A binder for the SpoIIAA-like protein of Pontibacter faces a mixed chemical problem. The site combines helical surface, where aliphatic and aromatic side chains lie beside charged ones, with a short stretch of strand. Covering nonpolar atoms is generally favorable, but any polar group covered with them loses its water and needs a new partner.

The target sequence, which may be one domain of the protein: MVTPIPAATHDTPMREFKSATGKTYLTISHDKKNRWIYNNWTGYVSTDNVKVGSTSFLEVLQQTGCAFTLIDNRELVGPWDQSLEWIKNEWVPAAKKVGLRFYAHVVNKDTFAEAAALQMQDFVKGEFEMRVFYSMPDAQEWLQQQMSVPI

The starting binder, a nanobody of 126 residues: QVQLQESGGGLVQAGGSLTLSCAVSGLVNKIILTGWFRQAPGKEREFVAAIRWILGVTYYTDSVKGRFTISRDNAKNTVFLQMNSLKPEDTAVYYCAAAKDLYDDDDDPESEYDYWGQGTQVTVSS

Predicted complex (target, then binder):
């Protein structure tokens, strides 16, 4: 028998964000099987796109109570470092407040997206656990390991 | 479970100002977005402005940019629409709406709002 839930929760986004040209730049999914929130950033994003999408991501964390997150930037094109000041000063404090604990960030090596992710990793130290990965399996394994740690 | 109560509507001359209020009560910890819609006689209800609760990100329809300001009182769960430089074409019933989810797989903005107020009349005389 196929699964008792016909829609694949991982493949059906909770949120979808489109640019002014109609291209999807972010999807947000609650992977209930793996118990994390998945963000898939694609294409070029403006600073306004980052604000809109990243705020919605916090709304999803607040509503679900989920503390584990997987950020897929492998299809993100171009730099997003112009958003880092807003992320540091506004988004990070709000993310801590809504209960974000683990932030797995997947990028490709030698990209502008990687450079921005490493800068973000530096300024979130002490707020929540962020780690940069170069493959989805490694990021997923890290999140699963964090869920298994006795508290 | 969530109730919305608008206030502040009325009659105003063109060029004047009004502030609409929307008091949000009940299970408000689920609310992520509050917005204003308006419906003029004989027209479809249209989006005016919205504000996200976590970080105060705002949205405006083009016809009100620079004239209307949406804001939120963080302590009172009250959302305001400051309407300046009012025009006769702003005459409408204004509805407050709130969402617990932002976007499903539908790009109709009105369908994203789960809770609606009863509306408040704004009339702008020439």
């Amino acid at each position: 028998m196929v699964t008792p839930i016909p829609a694949a929760t991982h493949d059906t986004p909770m949120r979808e964000f489109k640019s002014a040209t109609g291209k999807t730049y972010l999807t947000i999914s609650h992977d209930k099987k793996n118990r994390w929130i998945y963000n898939n950033w694609t294409g070029y994003v403006s600073t306004d796109n980052v604000k809109v999408g990243s705020t919605s991501f916090l709304e999803v964390l607040q509503q679900t109570g989920c503390a584990f997150t997987l950020i897929d930037n492998r299809e993100l094109v171009g730099p997003w470092d112009q958003s880092l000041e807003w992320i540091k000063n506004e988004w990070v404090p709000a993310a801590k407040k809504v209960g974000l604990r683990f932030y797995a960030h997947v990028v490709n090596k030698d990209t502008f997206a990687e450079a921005a992710a490493l800068q973000m990793q530096d300024f979130v130290k002490g707020e929540f656990e962020m780690r940069v990965f170069y493959s989805m399996p490694d990021a997923q394994e890290w999140l699963q390991q964090q869920m298994s740690v006795p508290i | 479970q969530v109730q919305l109560q608008e206030s502040g509507g009325g009659l105003v001359q063109a060029g004047g100002s009004l502030t609409l209020s929307c008091a949000v009560s009940g299970l408000v910890n689920k609310i992520i977005l509050t917005g204003w819609f308006r419906q003029a006689p004989g027209k479809e209800r249209e989006f005016v402005a919205a504000i996200r609760w976590i970080l105060g990100v705002t949205y405006y329809t083009d016809s009100v940019k620079g004239r209307f300001t949406i804001s939120r009182d963080n302590a009172k769960n009250t959302v305001f629409l400051q309407m300046n430089s009012l025009k006769p074409e702003d005459t409408a019933v204004y509805y407050c709406a709130a969402a617990k989810d932002l976007y499903d797989d539908d790009d109709d903005p009105e369908s994203e709002y789960d809770y609606w107020g009863q509306g408040t009349q704004v009339t702008v005389s020439s």

Numbering is sequential along each chain and follows no antibody scheme. All structures and binding outcomes here are computed, and would need experiments to confirm them.

At the start, the binder's CDR2 loop lies against the target's helices, with help from Ile32 in CDR1, while CDR3 reaches target Gln63 and, on the strand, target Arg15. Each trial is made from the current lead, the best design so far, and compared with it.

Trial 1 is Asn29→Thr + Arg52→Met. Binder Asn29, in CDR1, has no steady contact, whereas Arg52, in CDR2, rests against target Thr55 and Glu59 and forms a salt bridge with the latter. The predicted verdict on this variant: destabilizing for binding. No reliable bound arrangement emerges. Methionine keeps a long side chain but has no charge, so the lost salt bridge is a likely cause, although the two substitutions are not separated.

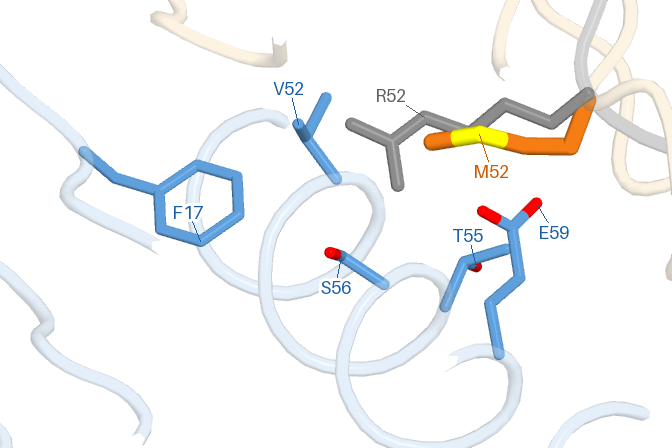
Arg52→Met, with the old side chain gray, the new one orange, and target residues, including Thr55 and Glu59, blue. Dashes in these pictures mark polar contacts in a single prediction; a bond that most other predictions lack is treated as absent in the text.

Trial 2 is Ile31→Val + Tyr103→Trp. Binder Ile31, in CDR1, has no steady partner, and Tyr103, in CDR3, grazes target Met14 and Arg15. Should the pair be adopted, the target is expected to be held about equally tightly. Val31 brushes target Gln62 and Trp103 settles against target Met14, but binder Val57 leaves target Thr55 and binder Leu102 loses its backbone hydrogen bond to target Arg15. Gains and losses may cancel, and the starting design stays.

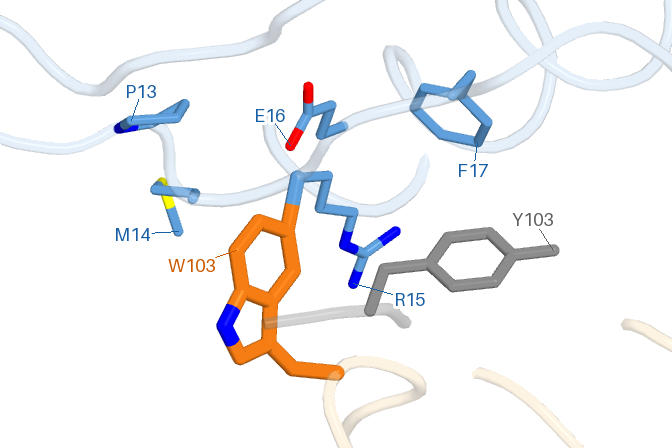
Tyr103→Trp beside target Met14, Arg15 and Glu16.

Trial 3, Ile54→Leu + Tyr59→Arg, alters CDR2, where Ile54 lies against target Leu58 and Glu59, and Tyr59 against target Val52. The pair leaves predicted binding essentially unchanged. Leu54 meets target Leu58 and Val98, Arg59 finds no lasting partner, and binder Leu102 again loses its bond to target Arg15. An aliphatic side chain of equal size seems acceptable at binder position 54, and the tyrosine contact seems dispensable.

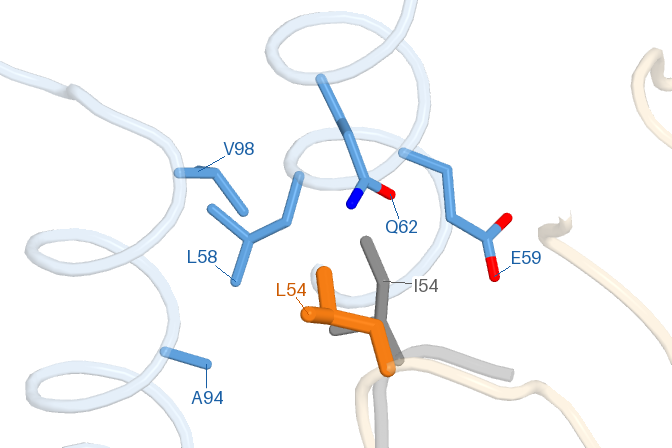
Ile54→Leu among target Leu58, Glu59 and Val98.

Trial 4 is Arg52→Phe + Tyr103→Lys + Asp104→Gly. The arginine pairs with target Glu59, while in CDR3 the tyrosine skims target Met14 and Arg15, and the aspartate target Met14 and Glu16. The thing to know about this combination is that it weakens the modelled interaction. The binder cannot be placed with confidence. A phenyl ring cannot supply an ion pair, which may explain the loss, though glycine could also loosen CDR3.

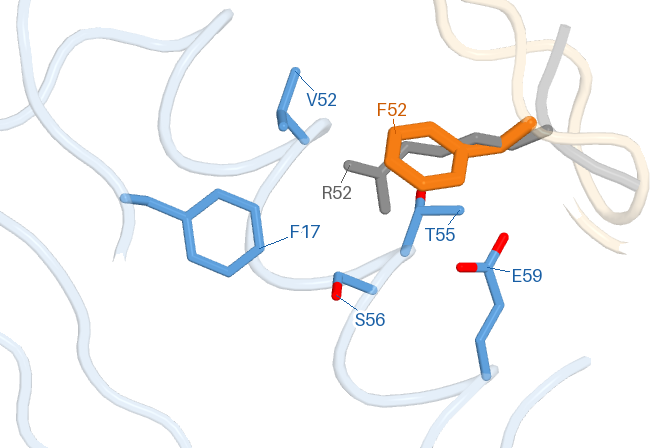
Arg52→Phe near target Thr55, Ser56 and Glu59.

Trial 5, Arg52→Thr + Ile54→Gly, replaces two binder residues that between them cover target Thr55, Leu58 and Glu59. The computed verdict: destabilizing for binding. There is no dependable complex to inspect, but the substitutions remove a positive charge and a nonpolar side chain together, and either loss could be responsible.

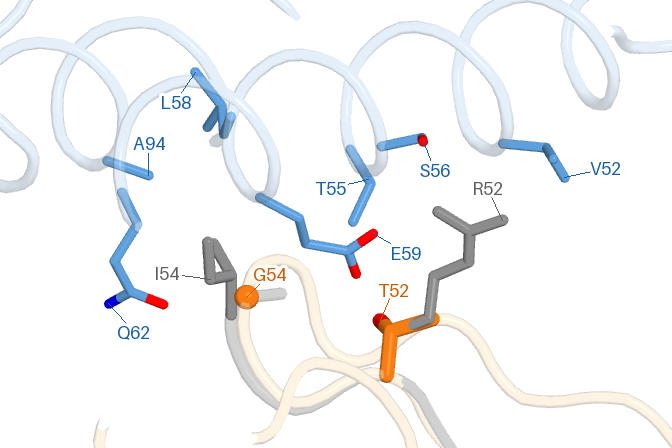
Arg52→Thr + Ile54→Gly laid onto the earlier design's pose, with target Thr55, Leu58 and Glu59.

Trial 6 is Ile32→Asp + Asp104→Tyr. Binder Ile32 leans on target Glu59, and Asp104 lightly touches target Met14 and Glu16. With these substitutions, the target is predicted to be held more weakly. The bound geometry is uncertain. A carboxylate beside target Glu59 would plausibly be repelled, although a cost from the tyrosine cannot be excluded.

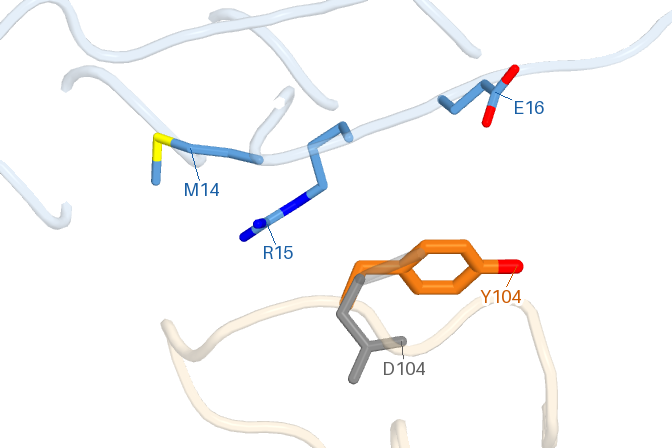
Asp104→Tyr laid onto the earlier design's pose, beside target Met14, Arg15 and Glu16.

Trial 7 is Val57→Leu + Tyr59→Val. In CDR2, Val57 contacts target Thr55 and Tyr59 contacts target Val52. The pair greatly strengthens predicted binding and becomes the current lead. Leu57 spans target Lys51, Val52 and Thr55, while Val59 makes no steady contact and binder Arg52 no longer rests on target Thr55. Leucine's longer reach probably covers this helical surface better, though neither substitution is tested alone.

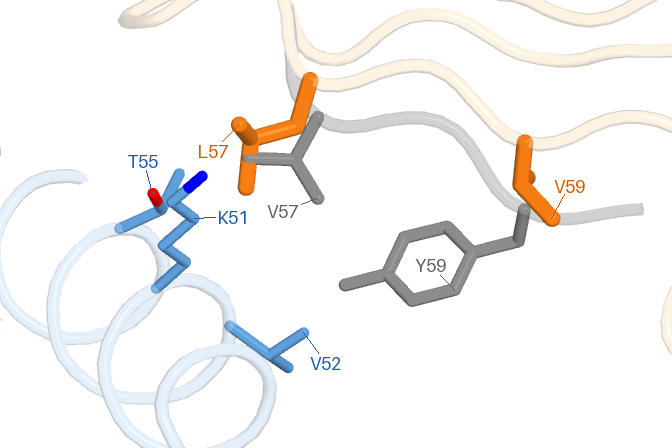
Val57→Leu + Tyr59→Val with target Lys51, Val52 and Thr55.

Trial 8, Tyr103→Pro + Pro109→Leu, changes two CDR3 residues that have no steady target contact in the current lead. The point to know is that it leaves the computed interaction about where it was. Neither new residue engages the target, although binder Arg52 regains its contact with target Thr55. The loop apparently tolerates a relocated proline in this pose, and the pair is not kept.

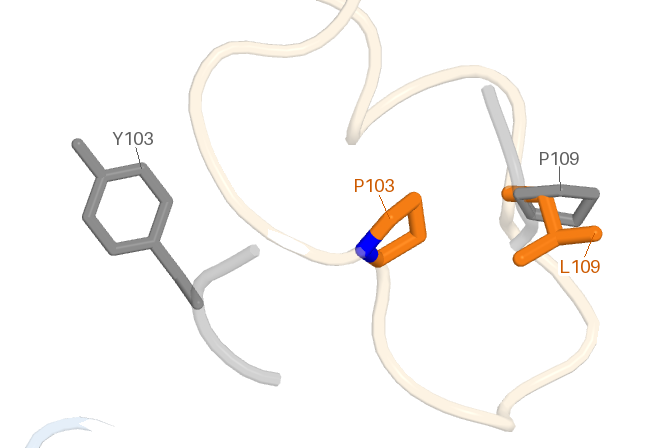
Tyr103→Pro + Pro109→Leu, with the old binder laid onto the new pose and no target residue close enough to draw.

Trial 9 is Leu33→Ile + Tyr103→Pro + Asp104→Asn, at one CDR1 and two CDR3 positions that currently lack stable partners. The predicted verdict: roughly neutral for binding. The replacements likewise stay out of contact, which probably explains why they matter little here. The current lead stands.

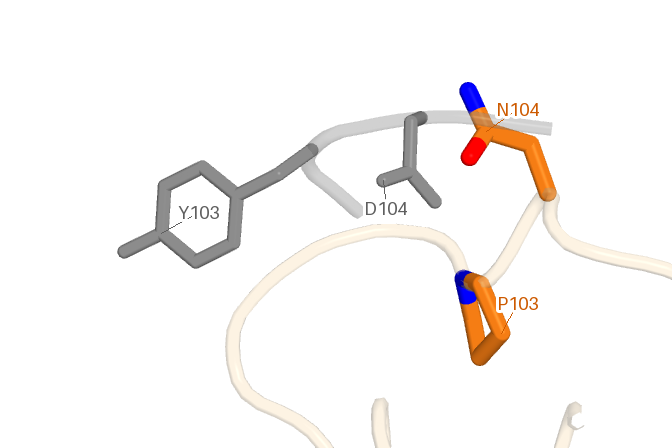
Tyr103→Pro + Asp104→Asn, with the old binder laid onto the new pose and no target residue within drawing range.

Trial 10 is Leu33→Ile + Val59→Tyr + Asp101→Asn. Binder Leu33 and Val59 have no steady contacts, and Asp101 in CDR3, originally paired with target Arg15, now only grazes target Gln63. Should all three be adopted, the target is expected to be held more tightly, and they are carried forward. The binder shifts its pose. Ile33 remains out of contact, the restored Tyr59 brushes target Val52, and Asn101 grazes target Gln63. These slight contacts do not explain the gain.

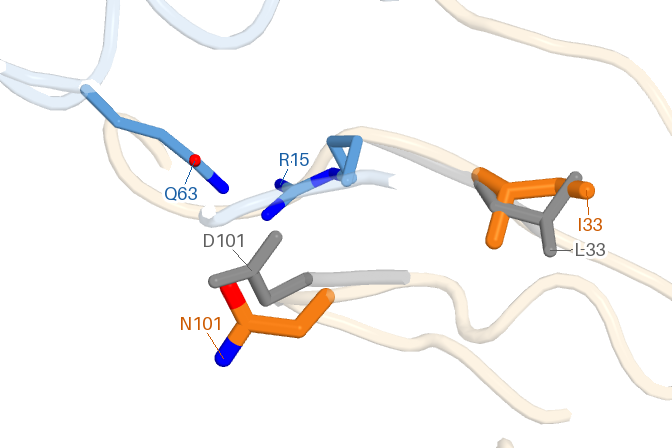
Leu33→Ile + Asp101→Asn with target Arg15 and Gln63.

Trial 11, Asp107→Tyr + Glu112→Ser, replaces two acidic CDR3 residues that make no lasting contact. The pair strengthens modelled binding and joins the current lead. Neither new side chain engages the target, but elsewhere binder Lys30 settles against target Gln63, Leu102 recovers its backbone hydrogen bond to target Arg15, and Tyr103 lies against target Met14. The effect appears indirect: less negative charge may alter the loop's shape or ease its approach to a site that carries several glutamates.

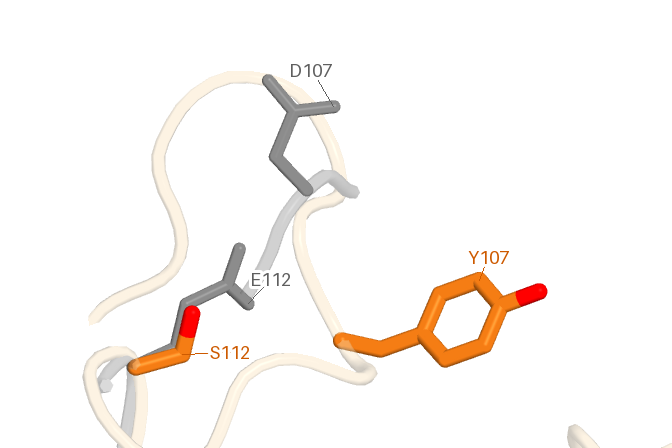
Asp107→Tyr + Glu112→Ser, with the old binder laid onto the new pose and no target residue near enough to show.

Trial 12 is Ile54→Lys + Tyr103→Asn. Binder Ile54 now contacts target Leu58, Glu59 and Gln62, and Tyr103 lies along target Met14, Arg15 and Glu16. What matters about this pair is that it greatly weakens the predicted interaction. No trustworthy pose is found. Lysine would bring a charge against the target's leucine, and asparagine would cover less of the strand than a ring does, so both patches may suffer.

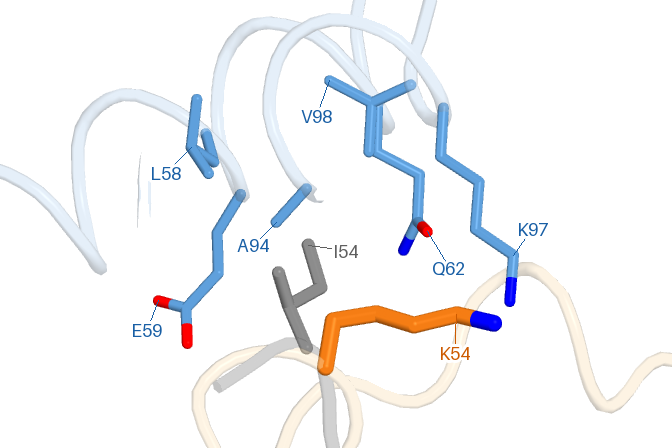
Ile54→Lys laid onto the earlier design's pose, among target Leu58, Glu59, Gln62 and Lys97.

Trial 13 is Lys30→Tyr + Ile54→Val. Binder Lys30, in CDR1, rests on target Gln63, with hydrogen bonds involving the backbone of each residue, and Ile54 touches target Leu58, Glu59 and Gln62. The computed verdict: destabilizing for binding. Tyr30 keeps only the bond from its own backbone, Val54 no longer reaches target Gln62, and binder Leu57 loses target Val52. The interface survives but is thinner in several places, which probably accounts for the decline.

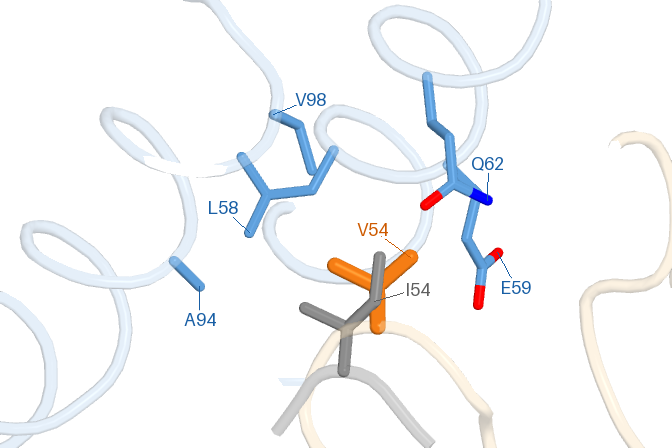
Ile54→Val beside target Leu58, Glu59 and Gln62.

Trial 14 is Ile54→Asp + Leu55→Ile. Next to binder Ile54 and its contacts with target Leu58, Glu59 and Gln62, binder Leu55 sits among target Thr55, Trp86, Glu90, Trp91 and Ala94. Should the pair be adopted, the target is predicted to be held far more weakly. The complex is no longer well defined. Aspartate would put a negative charge by the target's leucine and glutamate, and isoleucine, branched nearer the backbone, may fit the neighboring pocket poorly.

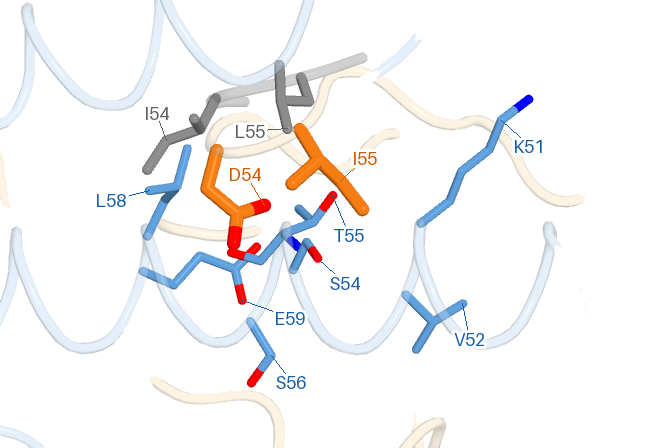
Ile54→Asp + Leu55→Ile laid onto the earlier design's pose, with target Thr55, Leu58 and Glu59.

Trial 15 is Arg52→Asn + Asn101→Trp. Binder Arg52 forms the salt bridge with target Glu59, and Asn101 now hydrogen-bonds to target Arg15. The pair sharply weakens predicted binding, leaving no credible pose. Asparagine is shorter than arginine and uncharged, and tryptophan puts bulk in place of a small amide, so both polar links are probably lost.

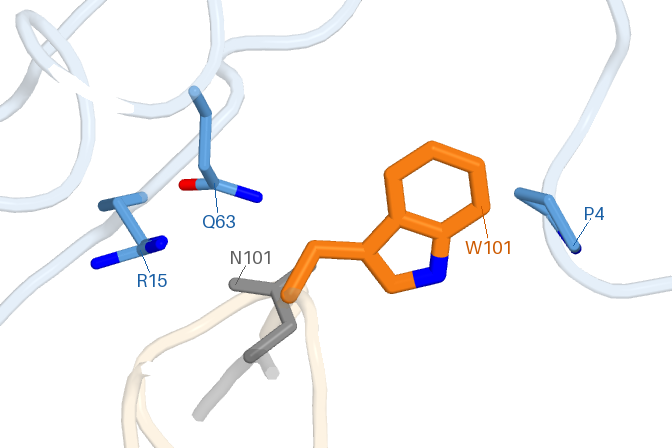
Asn101→Trp near target Pro4, Arg15 and Gln63.

Trial 16 is Ile54→Arg + Tyr59→Lys + Tyr103→Thr. The isoleucine covers target Leu58, Glu59 and Gln62, Tyr59 skims target Val52, and Tyr103 covers target Met14 through Glu16. The thing to know about these substitutions is that they severely weaken the computed interaction. New contacts cannot be assigned reliably. As in trial 12, a charge at binder position 54 comes with loss of the ring at 103, and either or both may be to blame.

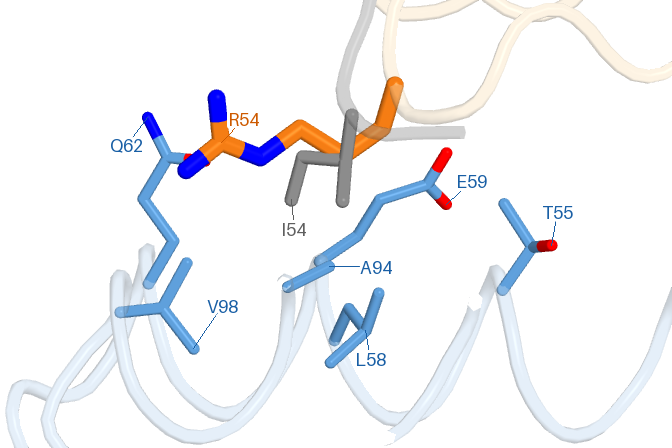
Ile54→Arg among target Leu58, Glu59, Gln62 and Val98.

Trial 17 is Ile31→Thr + Asp104→Asn. Binder Ile31 just reaches target Gln62, and Asp104 grazes target Glu16, Phe17 and Lys18. The predicted verdict: stabilizing for binding, so the variant becomes the current lead. Thr31 has no steady contact, and Asn104 still brushes target Glu16 and Phe17. Binder Asn101 gains packing against target Arg15, while Lys30 loses its packing with target Gln63 and its bond to that residue's backbone. Relief of repulsion near target Glu16 is plausible, and fits the neutral trial 9, where position 104 is out of contact, but the threonine may also contribute.

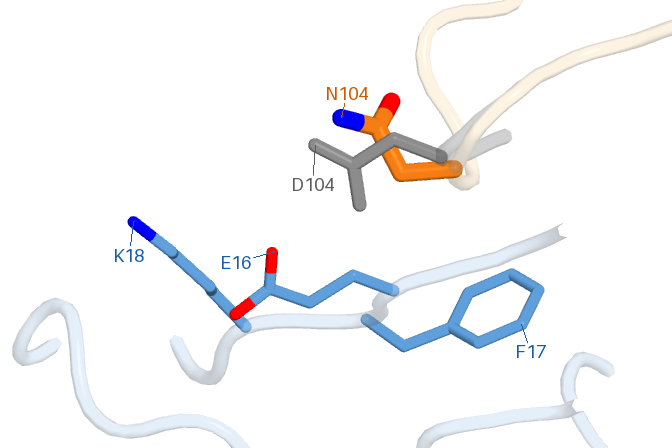
Asp104→Asn beside target Glu16, Phe17 and Lys18.

Trial 18 is Ile54→Trp + Leu55→Ser. Binder Ile54 lies on target Leu58, Glu59 and Gln62, and Leu55 occupies the pocket lined by target Trp86 and Trp91. Should the pair be adopted, the target is expected to be held much more weakly. No convincing bound structure results. Tryptophan may be too large for the first position, and serine too small and polar for the second.

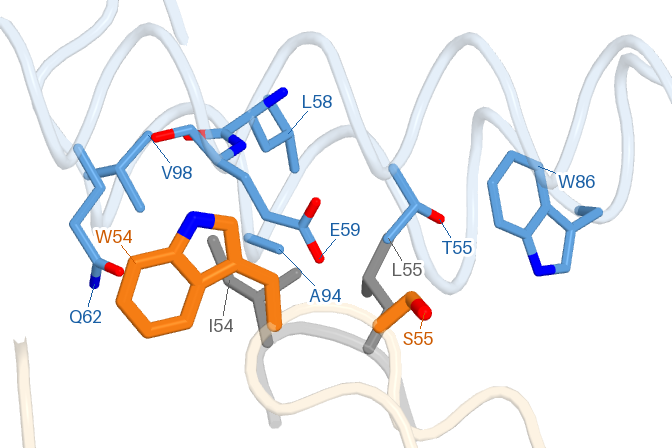
Ile54→Trp + Leu55→Ser laid onto the earlier design's pose, with target Leu58, Trp86 and Ala94.

The best design overall comes from trial 17. It carries Ile31→Thr + Leu33→Ile + Val57→Leu + Asp101→Asn + Asp104→Asn + Asp107→Tyr + Glu112→Ser, and is predicted to bind far better than the start, with a confidently modelled interface.

Its sequence: QVQLQESGGGLVQAGGSLTLSCAVSGLVNKTIITGWFRQAPGKEREFVAAIRWILGLTYYTDSVKGRFTISRDNAKNTVFLQMNSLKPEDTAVYYCAAAKNLYNDDYDPESSYDYWGQGTQVTVSS

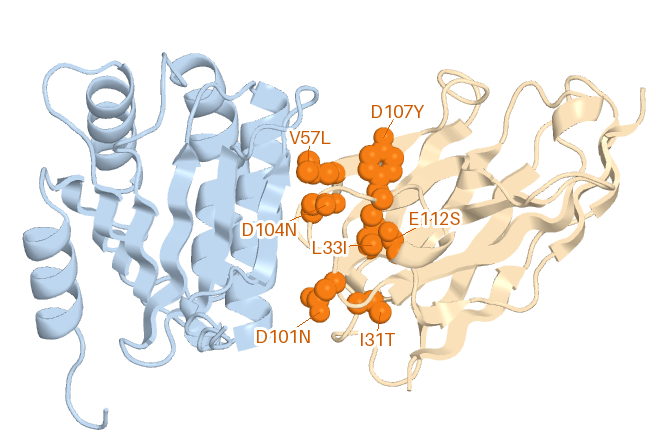
The whole final complex, with the target pale blue, the binder pale orange, and side chains that differ from the start as orange spheres.

On the target's helices, the predictions favor aliphatic CDR2 side chains beside a salt bridge. Binder position 54 suits isoleucine, or apparently leucine, against target Leu58. Binder Leu55 fills the pocket at target Trp86 and Trp91, and Leu57 covers target Lys51 and Thr55. Binder Arg52 pairs with target Glu59, on which binder Ile32 also rests.

Along the strand, they favor a less acidic CDR3 that offers hydrogen bonds and an aromatic ring. Binder Asn101 bonds to target Arg15 and Gln63, supported by the backbones of binder Leu102 and Lys100 respectively. Binder Tyr103, replaceable in earlier designs, now covers target Met14 through Glu16 and hydrogen-bonds to the last, while binder Asp105 rests on target Val52.

Because every substitution is tested in company, the cautions are inferences. The predictions argue against replacing binder Arg52, putting a charged, smaller or much larger residue at position 54, disturbing Leu55, placing an acid at position 32, or adding bulk at position 101.